The target is craniofacial development protein 2, from a mollusc, possibly a single domain of it: MDKWTTGTEKTLKLPSKAFFIGTWNVRTLYACGKTQELTHELKRYSWDVIGLSEVRWTGFGETTLVDGHKIWFSGEETTHQYGVEFLVRKEIANCSISATPISSRLISIRLAAKPHNITAIQVYAPTSDHEDDEVEKFYEDLDNSIAKVPKKDILIVQGDWNAKVGPDAFLQWAGTAG

The starting design is a 68-residue minibinder: MQIVPLTYELIRELAKLFEEFSKGKKGSDRKALVKEIKAVYEKNGQKITEEEAEQIVKNFLFLYERLR

Folding the sequences together gives this model.
Amino acid sequence: MDKWTTGTEKTLKLPSKAFFIGTWNVRTLYACGKTQELTHELKRYSWDVIGLSEVRWTGFGETTLVDGHKIWFSGEETTHQYGVEFLVRKEIANCSISATPISSRLISIRLAAKPHNITAIQVYAPTSDHEDDEVEKFYEDLDNSIAKVPKKDILIVQGDWNAKVGPDAFLQWAGTAG
Amino acid sequence: MQIVPLTYELIRELAKLFEEFSKGKKGSDRKALVKEIKAVYEKNGQKITEEEAEQIVKNFLFLYERLR
């Protein structure tokens, strides 16, 4: 199984509300209490979806936090390295159509929205110090993931590009309204 | 940590701008695209620098080949 599919009970109505999406390199969420610290800090902001990089959780899965917010994560099988996830505010978690754990450096989520669904891809890119084939594999996975995005979706690709792309310049929309 | 308030209008206007550029109009160049992106952000209440706008163009061009 390489994908979660959830039944959607709600659809975001984009023309009437701003959609708040963010990215955060958290250095780790593996230690006890770190997730609670993160959600407490987020109370200071308006947010709907936060992509997280360098989470360091192993495996892939889905979990619901005590306060009801939902997480989909994708990490290394046994090593507490890398790791990406999406944290989704509890009020819109039922707008999630699917989430796809691609690798410990890539996860995508698709949200039901009008007039266009939203696909977001969270990235944790390897640095130039990594092996050429590791870097090539990462971009091949990204290319394949983007190719699968429905052409009518709003596409957001974001995350930690390790200085190649810059996080504040990153929210790129290459999708078309069809 | 960076949280960006993406309004539908900002996303829609950026998508239209990139789509028009990708349709191969020969008169469009990178400097014009940078200028237009800054204008779209300012129209939506977000001021960005020329360097930030240039980075957005680079990101778009990098991803453009993957979205064809």

The site centres on the target's strands at Phe19–Trp24 and Ile154–Gly159, with Tyr45, Ile146 and Trp173 around them. The binder's first strand pairs with the former through backbone hydrogen bonds, while its second lies near the latter. All structures and outcomes here are computed, not measured, and may be mistaken. Each trial edits the incumbent, the best design so far. Edited residues are always the binder's, and the residues they touch are the target's.

How do isoleucine in place of Val4, arginine in place of Pro5 and serine in place of Asn59 rate for predicted binding? Beneficial, most likely. In the first strand, Ile4 keeps the backbone hydrogen bond to Ile21 and adds packing against it, while Arg5 covers Ala18 as well as Phe20. Helical Ser59 gives up asparagine's contact with Val165. A better-packed strand may explain the gain, though no edit is isolated. All three are carried forward.

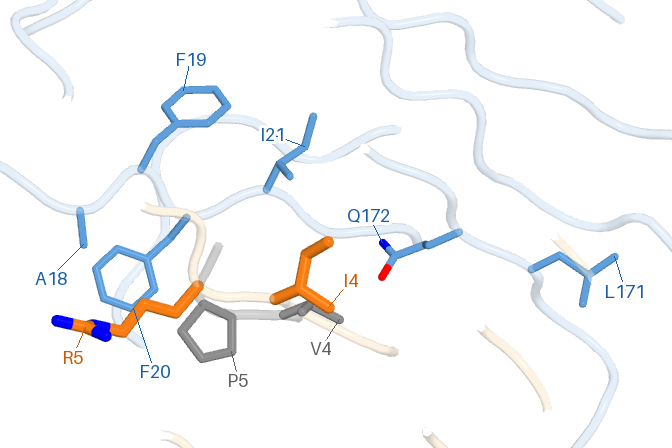
Isoleucine in place of Val4 and arginine in place of Pro5 near Phe20 and Ile21, with old side chains gray, new ones orange and target residues blue. In every panel, a dashed line is a polar contact in that particular model; the text counts only contacts that most of the models share.

Is arginine in place of Leu63 predicted to be enhancing, neutral or detrimental for affinity? Detrimental. Leucine, in the second strand, rests on Val157 and Trp173. Arginine keeps Trp173 but trades Val157 for Ile146, and its charge probably suits these nonpolar neighbours poorly.

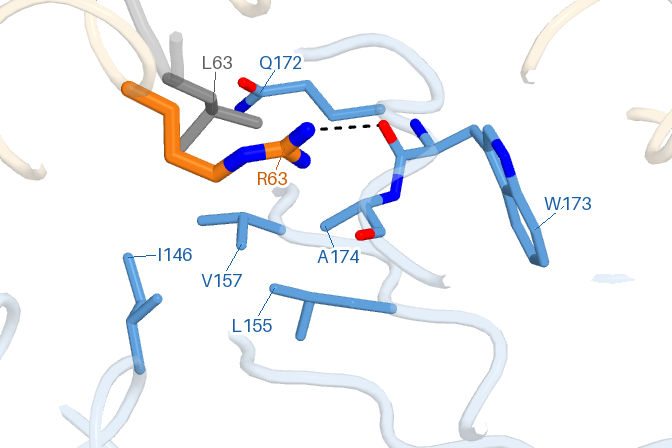
Arginine in place of Leu63, near Ile146, Val157 and Trp173.

Suppose the binder had leucine in place of Ile11, leucine in place of Phe60 and glutamine in place of Arg66. Would its predicted binding be poorer? Yes, poorer. In the incumbent, Ile11 meets Ile154, Phe60 meets Trp173, and Arg66 lies against Tyr139 and forms a salt bridge with Asp143. The variant cannot be placed reliably, so which contacts survive is unknown.

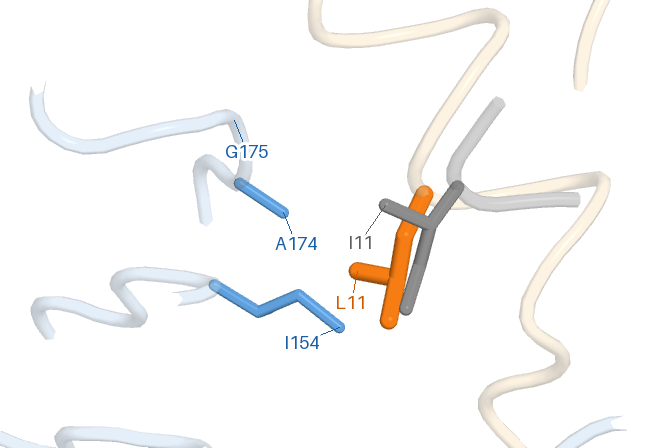
Leucine in place of Ile11, near Ile154 and Ala174.

Do proline in place of Leu6, leucine in place of Phe60 and alanine in place of Leu63 improve modelled binding? No, they bring a large regression, with no dependable pose. Leu6 hydrogen-bonds to the backbone of Phe19 and nestles among Phe19, Ile21 and Ile156. Proline lacks the amide hydrogen used in strand pairing, and the other edits shrink side chains touching Trp173. Any of these could contribute.

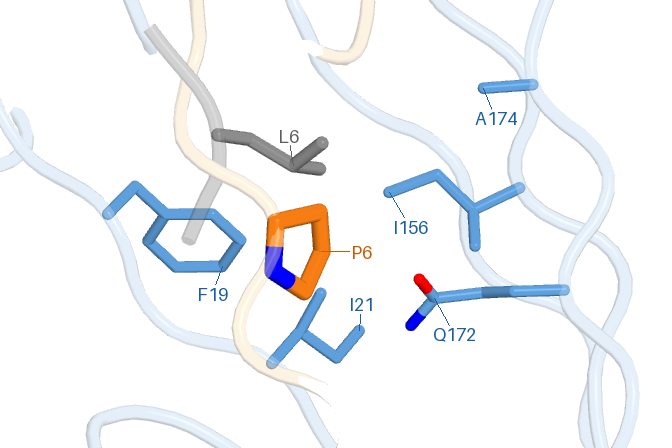
Proline in place of Leu6, near Phe19, Ile21 and Ile156.

With phenylalanine in place of Ile3, tyrosine in place of Arg5 and isoleucine in place of Leu67, is binding expected to be better or worse than the incumbent's? Worse. Phe3 reaches Leu42 but leaves Phe20 and Gly22, Tyr5 loses Ala18, and Ile67 adds Trp173. The backbone bonds from Gln2 to Thr23 and from Ile4 to Ile21 vanish, suggesting that the rings push the strand off its partner.

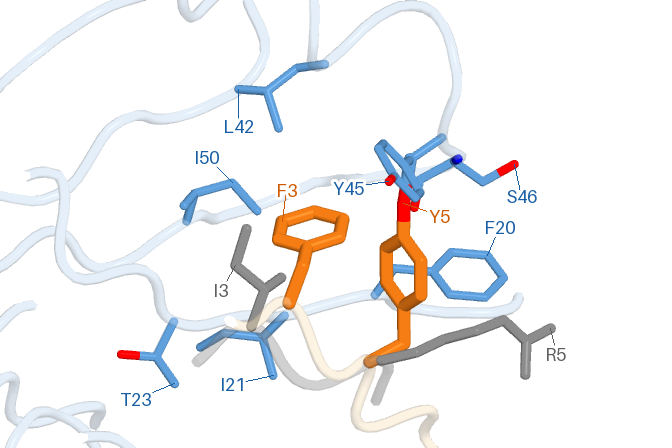
Phenylalanine in place of Ile3 and tyrosine in place of Arg5 near Phe20 and Tyr45, with the old binder laid onto the new pose.

How does leucine in place of Ile4 rate in the prediction? Neutral, most likely. The side chain moves from Ile21 to Gln172, while the backbone bond to Ile21 holds. That particular side-chain contact thus seems replaceable. The incumbent keeps isoleucine.

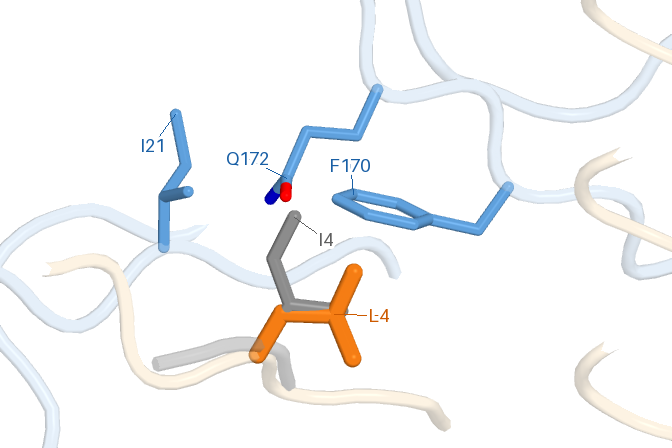
Leucine in place of Ile4, near Ile21 and Gln172.

How would you classify the computed effect on affinity of arginine in place of Gln55, histidine in place of Phe60 and lysine in place of Arg66? Neutral. Position 55, in the third helix, is peripheral either way. His60 stays against Trp173 and adds a hydrogen bond to it, whereas Lys66 only grazes Tyr139 and loses the Asp143 salt bridge. These changes may cancel, or each may matter little. None is kept.

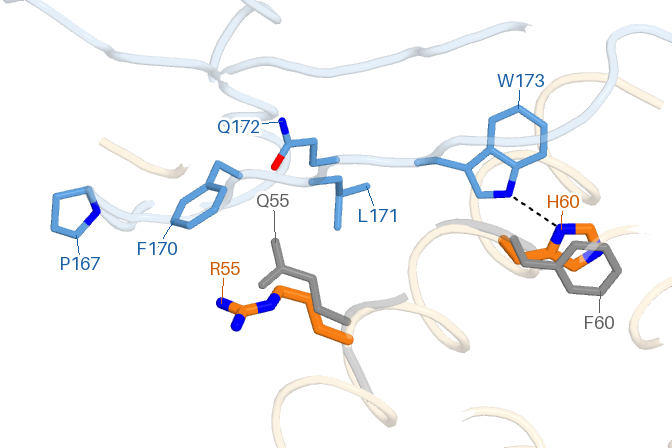
Arginine in place of Gln55 and histidine in place of Phe60, near Pro167, Phe170 and Trp173.

Suppose serine stood in place of Ile11. Would the design be predicted to bind more poorly? Yes, it would. Both side chains reach from the first helix to Ile154, but small, polar serine presumably covers that hydrophobic residue less well.

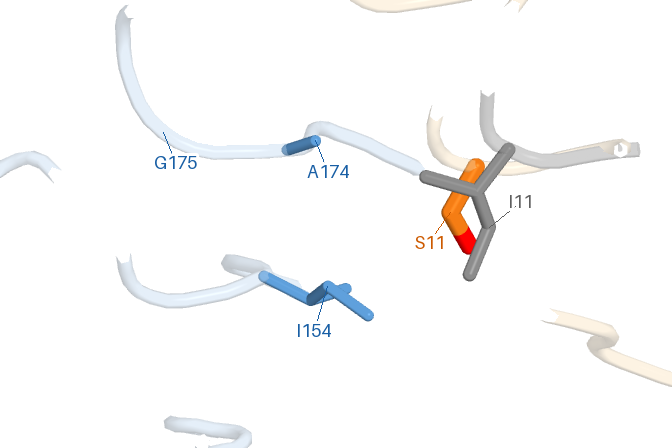
Serine in place of Ile11, near Ile154 and Gly175.

Is the variant with valine in place of Leu6, tyrosine in place of Phe60 and arginine in place of Phe62 an improvement? No, predicted binding is neither better nor worse. Val6 holds on to Phe19, backbone bond included, but falls short of Ile21 and Ile156. Tyr60 still meets Trp173, and Arg62 keeps Trp161 while losing Tyr139. New contacts from Leu63 and Arg66 may compensate. The incumbent stands.

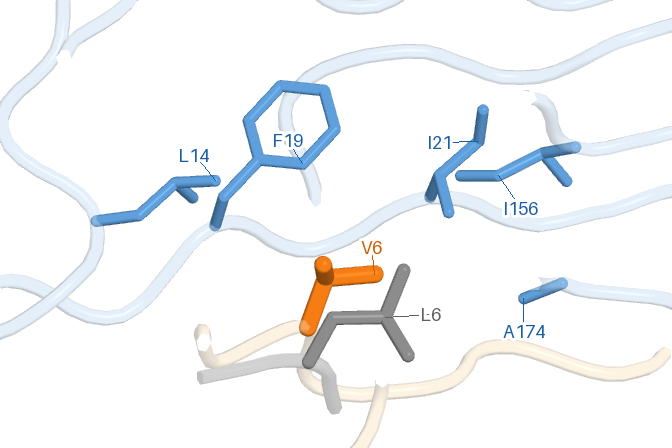
Valine in place of Leu6, near Phe19, Ile21 and Ile156.

Would leucine in place of Ile3, proline in place of Ile4 and threonine in place of Arg5 make modelled binding better or worse? Far worse, and the binder's position becomes uncertain. These edits rewrite the stretch that lies along Phe20, Ile21 and Gly22. Proline is the natural suspect, since it cannot donate a backbone hydrogen bond to Ile21, but it is not tested alone.

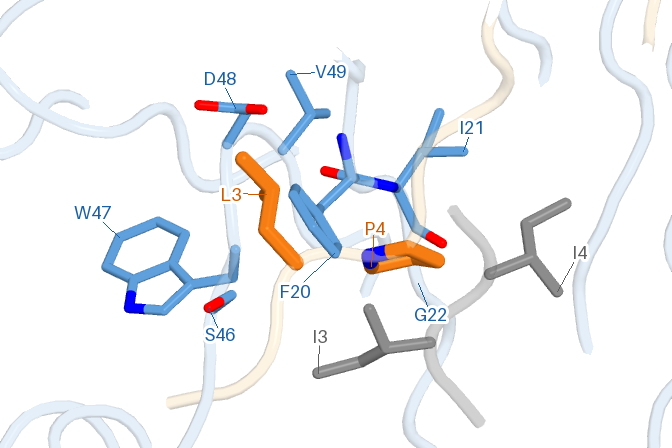
Leucine in place of Ile3 and proline in place of Ile4 near Phe20 and Ile21, with the variant laid onto the incumbent's pose.

How does phenylalanine in place of Leu6 rate for expected binding? Harmful, most likely. The backbone bond survives, as do contacts with Ile21 and Ile156, but the side chain leaves Phe19 and reaches Gln172. Nearby, Ile4 loses its packing on Ile21. The ring seems too bulky to sit where leucine does.

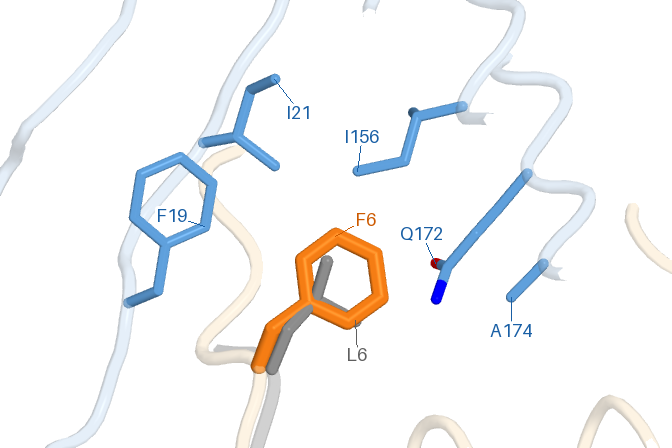
Phenylalanine in place of Leu6, near Phe19, Ile156 and Gln172.

Are tyrosine in place of Ile4, methionine in place of Arg5 and glutamine in place of Ile11 enhancing, neutral or detrimental? Detrimental to predicted affinity. Tyr4 keeps the backbone bond but turns from Ile21 to Phe170, and Met5 loses Ala18. Gln11 sets a polar group against Ile154, which could be costly, as serine appears to be, though the blame cannot be divided.

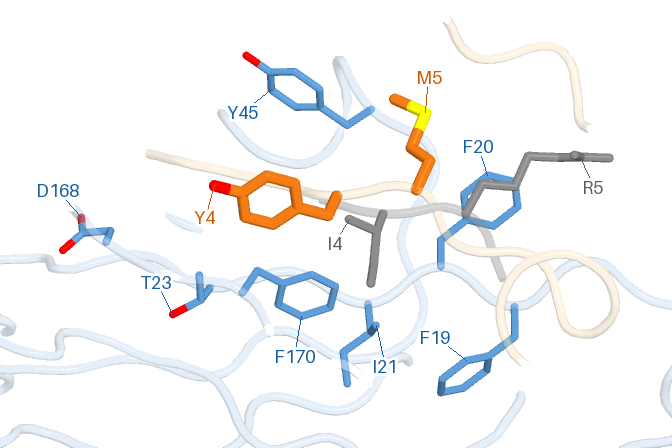
Tyrosine in place of Ile4 and methionine in place of Arg5, near Phe20, Ile21 and Phe170.

Suppose the design carried tryptophan in place of Leu6, phenylalanine in place of Thr7 and tyrosine in place of Leu63. Would it be a poorer binder? Yes, a much poorer one by prediction, and no trustworthy pose emerges. Rings replace smaller side chains that touch Phe19, Ala18 and Val157, respectively. Crowding is plausible, since phenylalanine alone is already unfavorable at position 6.

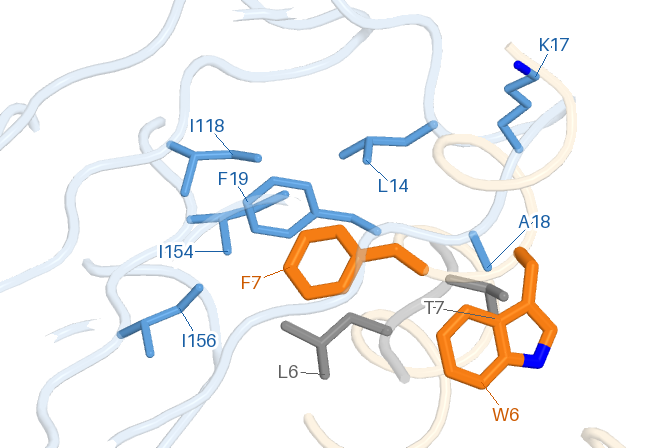
Tryptophan in place of Leu6 and phenylalanine in place of Thr7 near Ala18 and Phe19, with the variant laid onto the incumbent's pose.

Do arginine in place of Ser59, methionine in place of Phe60 and asparagine in place of Arg66 improve computed binding? No, they are a regression. Arg59 gains Trp161, but Met60 leaves Trp173 and Asn66 loses both Tyr139 and Asp143. An earlier variant tolerates losing that salt bridge while keeping a ring at position 60, so the missing ring may matter more.

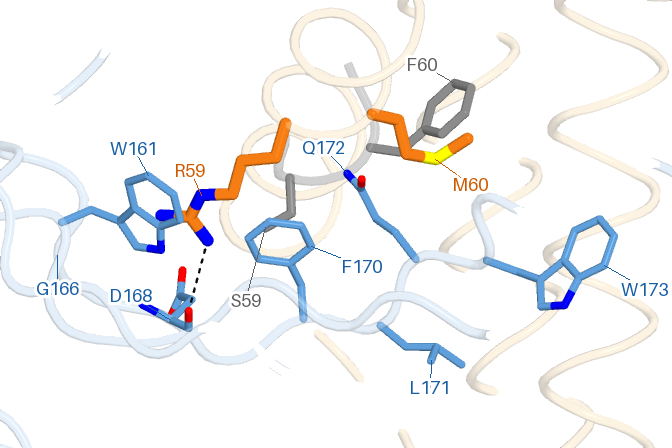
Arginine in place of Ser59 and methionine in place of Phe60, near Trp161, Gln172 and Trp173.

Would tyrosine in place of Phe18 be expected to bind better or worse than the incumbent? Better. Phenylalanine, in the first helix, lies against Trp173, whereas tyrosine only brushes Trp173 and Ala174. The contacts do not explain the gain. The edit is carried forward.

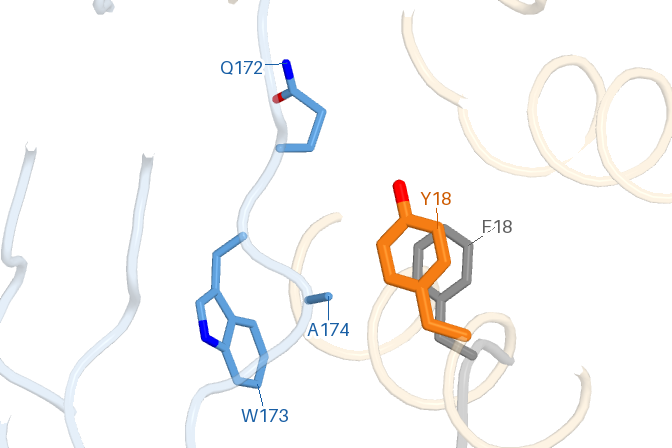
Tyrosine in place of Phe18, near Trp173 and Ala174.

How do leucine in place of Met1, phenylalanine in place of Gln2 and valine in place of Leu67 rate for predicted binding? Beneficial, most likely. Leu1 adds Ile50 to methionine's contacts with Trp24, Leu42 and Tyr45. Phe2 keeps the backbone bond to Thr23, while Val67 lets go of Ile146. The pose also shifts: Leu6 leaves Ile156, Phe60 reaches Thr23, and Ser59 hydrogen-bonds with Gly159 and Trp161. The gain may lie in this rearrangement, and no single edit can claim it. All three are kept.

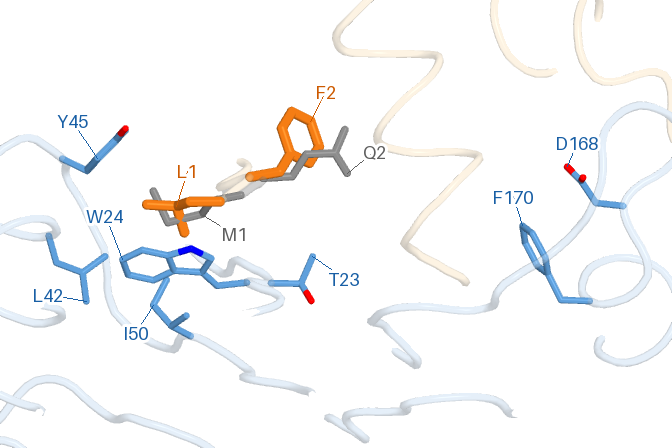
Leucine in place of Met1 and phenylalanine in place of Gln2, near Thr23, Trp24, Tyr45 and Ile50.

This variant is the best overall and is predicted to bind far better than the start, with a confidently modelled interface: LFIIRLTYELIRELAKLYEEFSKGKKGSDRKALVKEIKAVYEKNGQKITEEEAEQIVKSFLFLYERVR

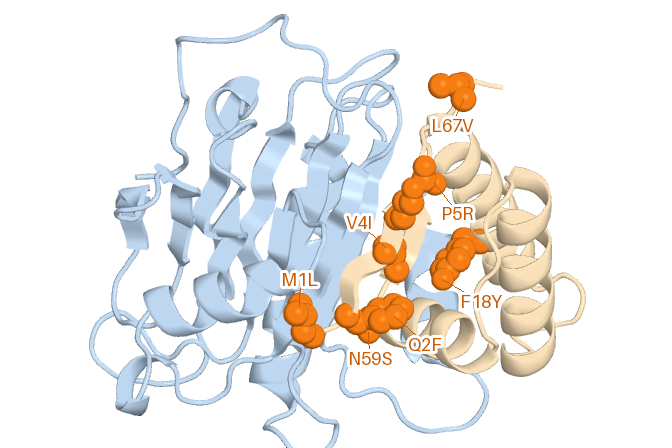
The final complex, with the target pale blue, the binder pale orange and side chains that differ from the start as orange spheres.

What does this target want? The predictions favor pairing with both of its strands. Binder positions 2, 4 and 6 bond to the backbone of Thr23, Ile21 and Phe19, and in the final pose positions 59, 61 and 63 bond to Gly159, Val157 and Leu155.

Around that pairing, they favor aliphatic side chains: Leu1 and Ile3 by Tyr45 and Ile50, isoleucine or leucine at 4, Leu6 by Phe19, Ile11 on Ile154, and Leu63. Untested Leu61 ends up among Val157, Trp161, Phe170 and Trp173. They also favor Tyr18 and, less certainly, Arg5 and a ring at 60, although the second strand's variants all precede the shift in pose.

They argue against an aromatic ring at 6, polar residues at 11 and arginine at 63. Proline at 4 or 6 also looks best avoided, though it appears only alongside other edits.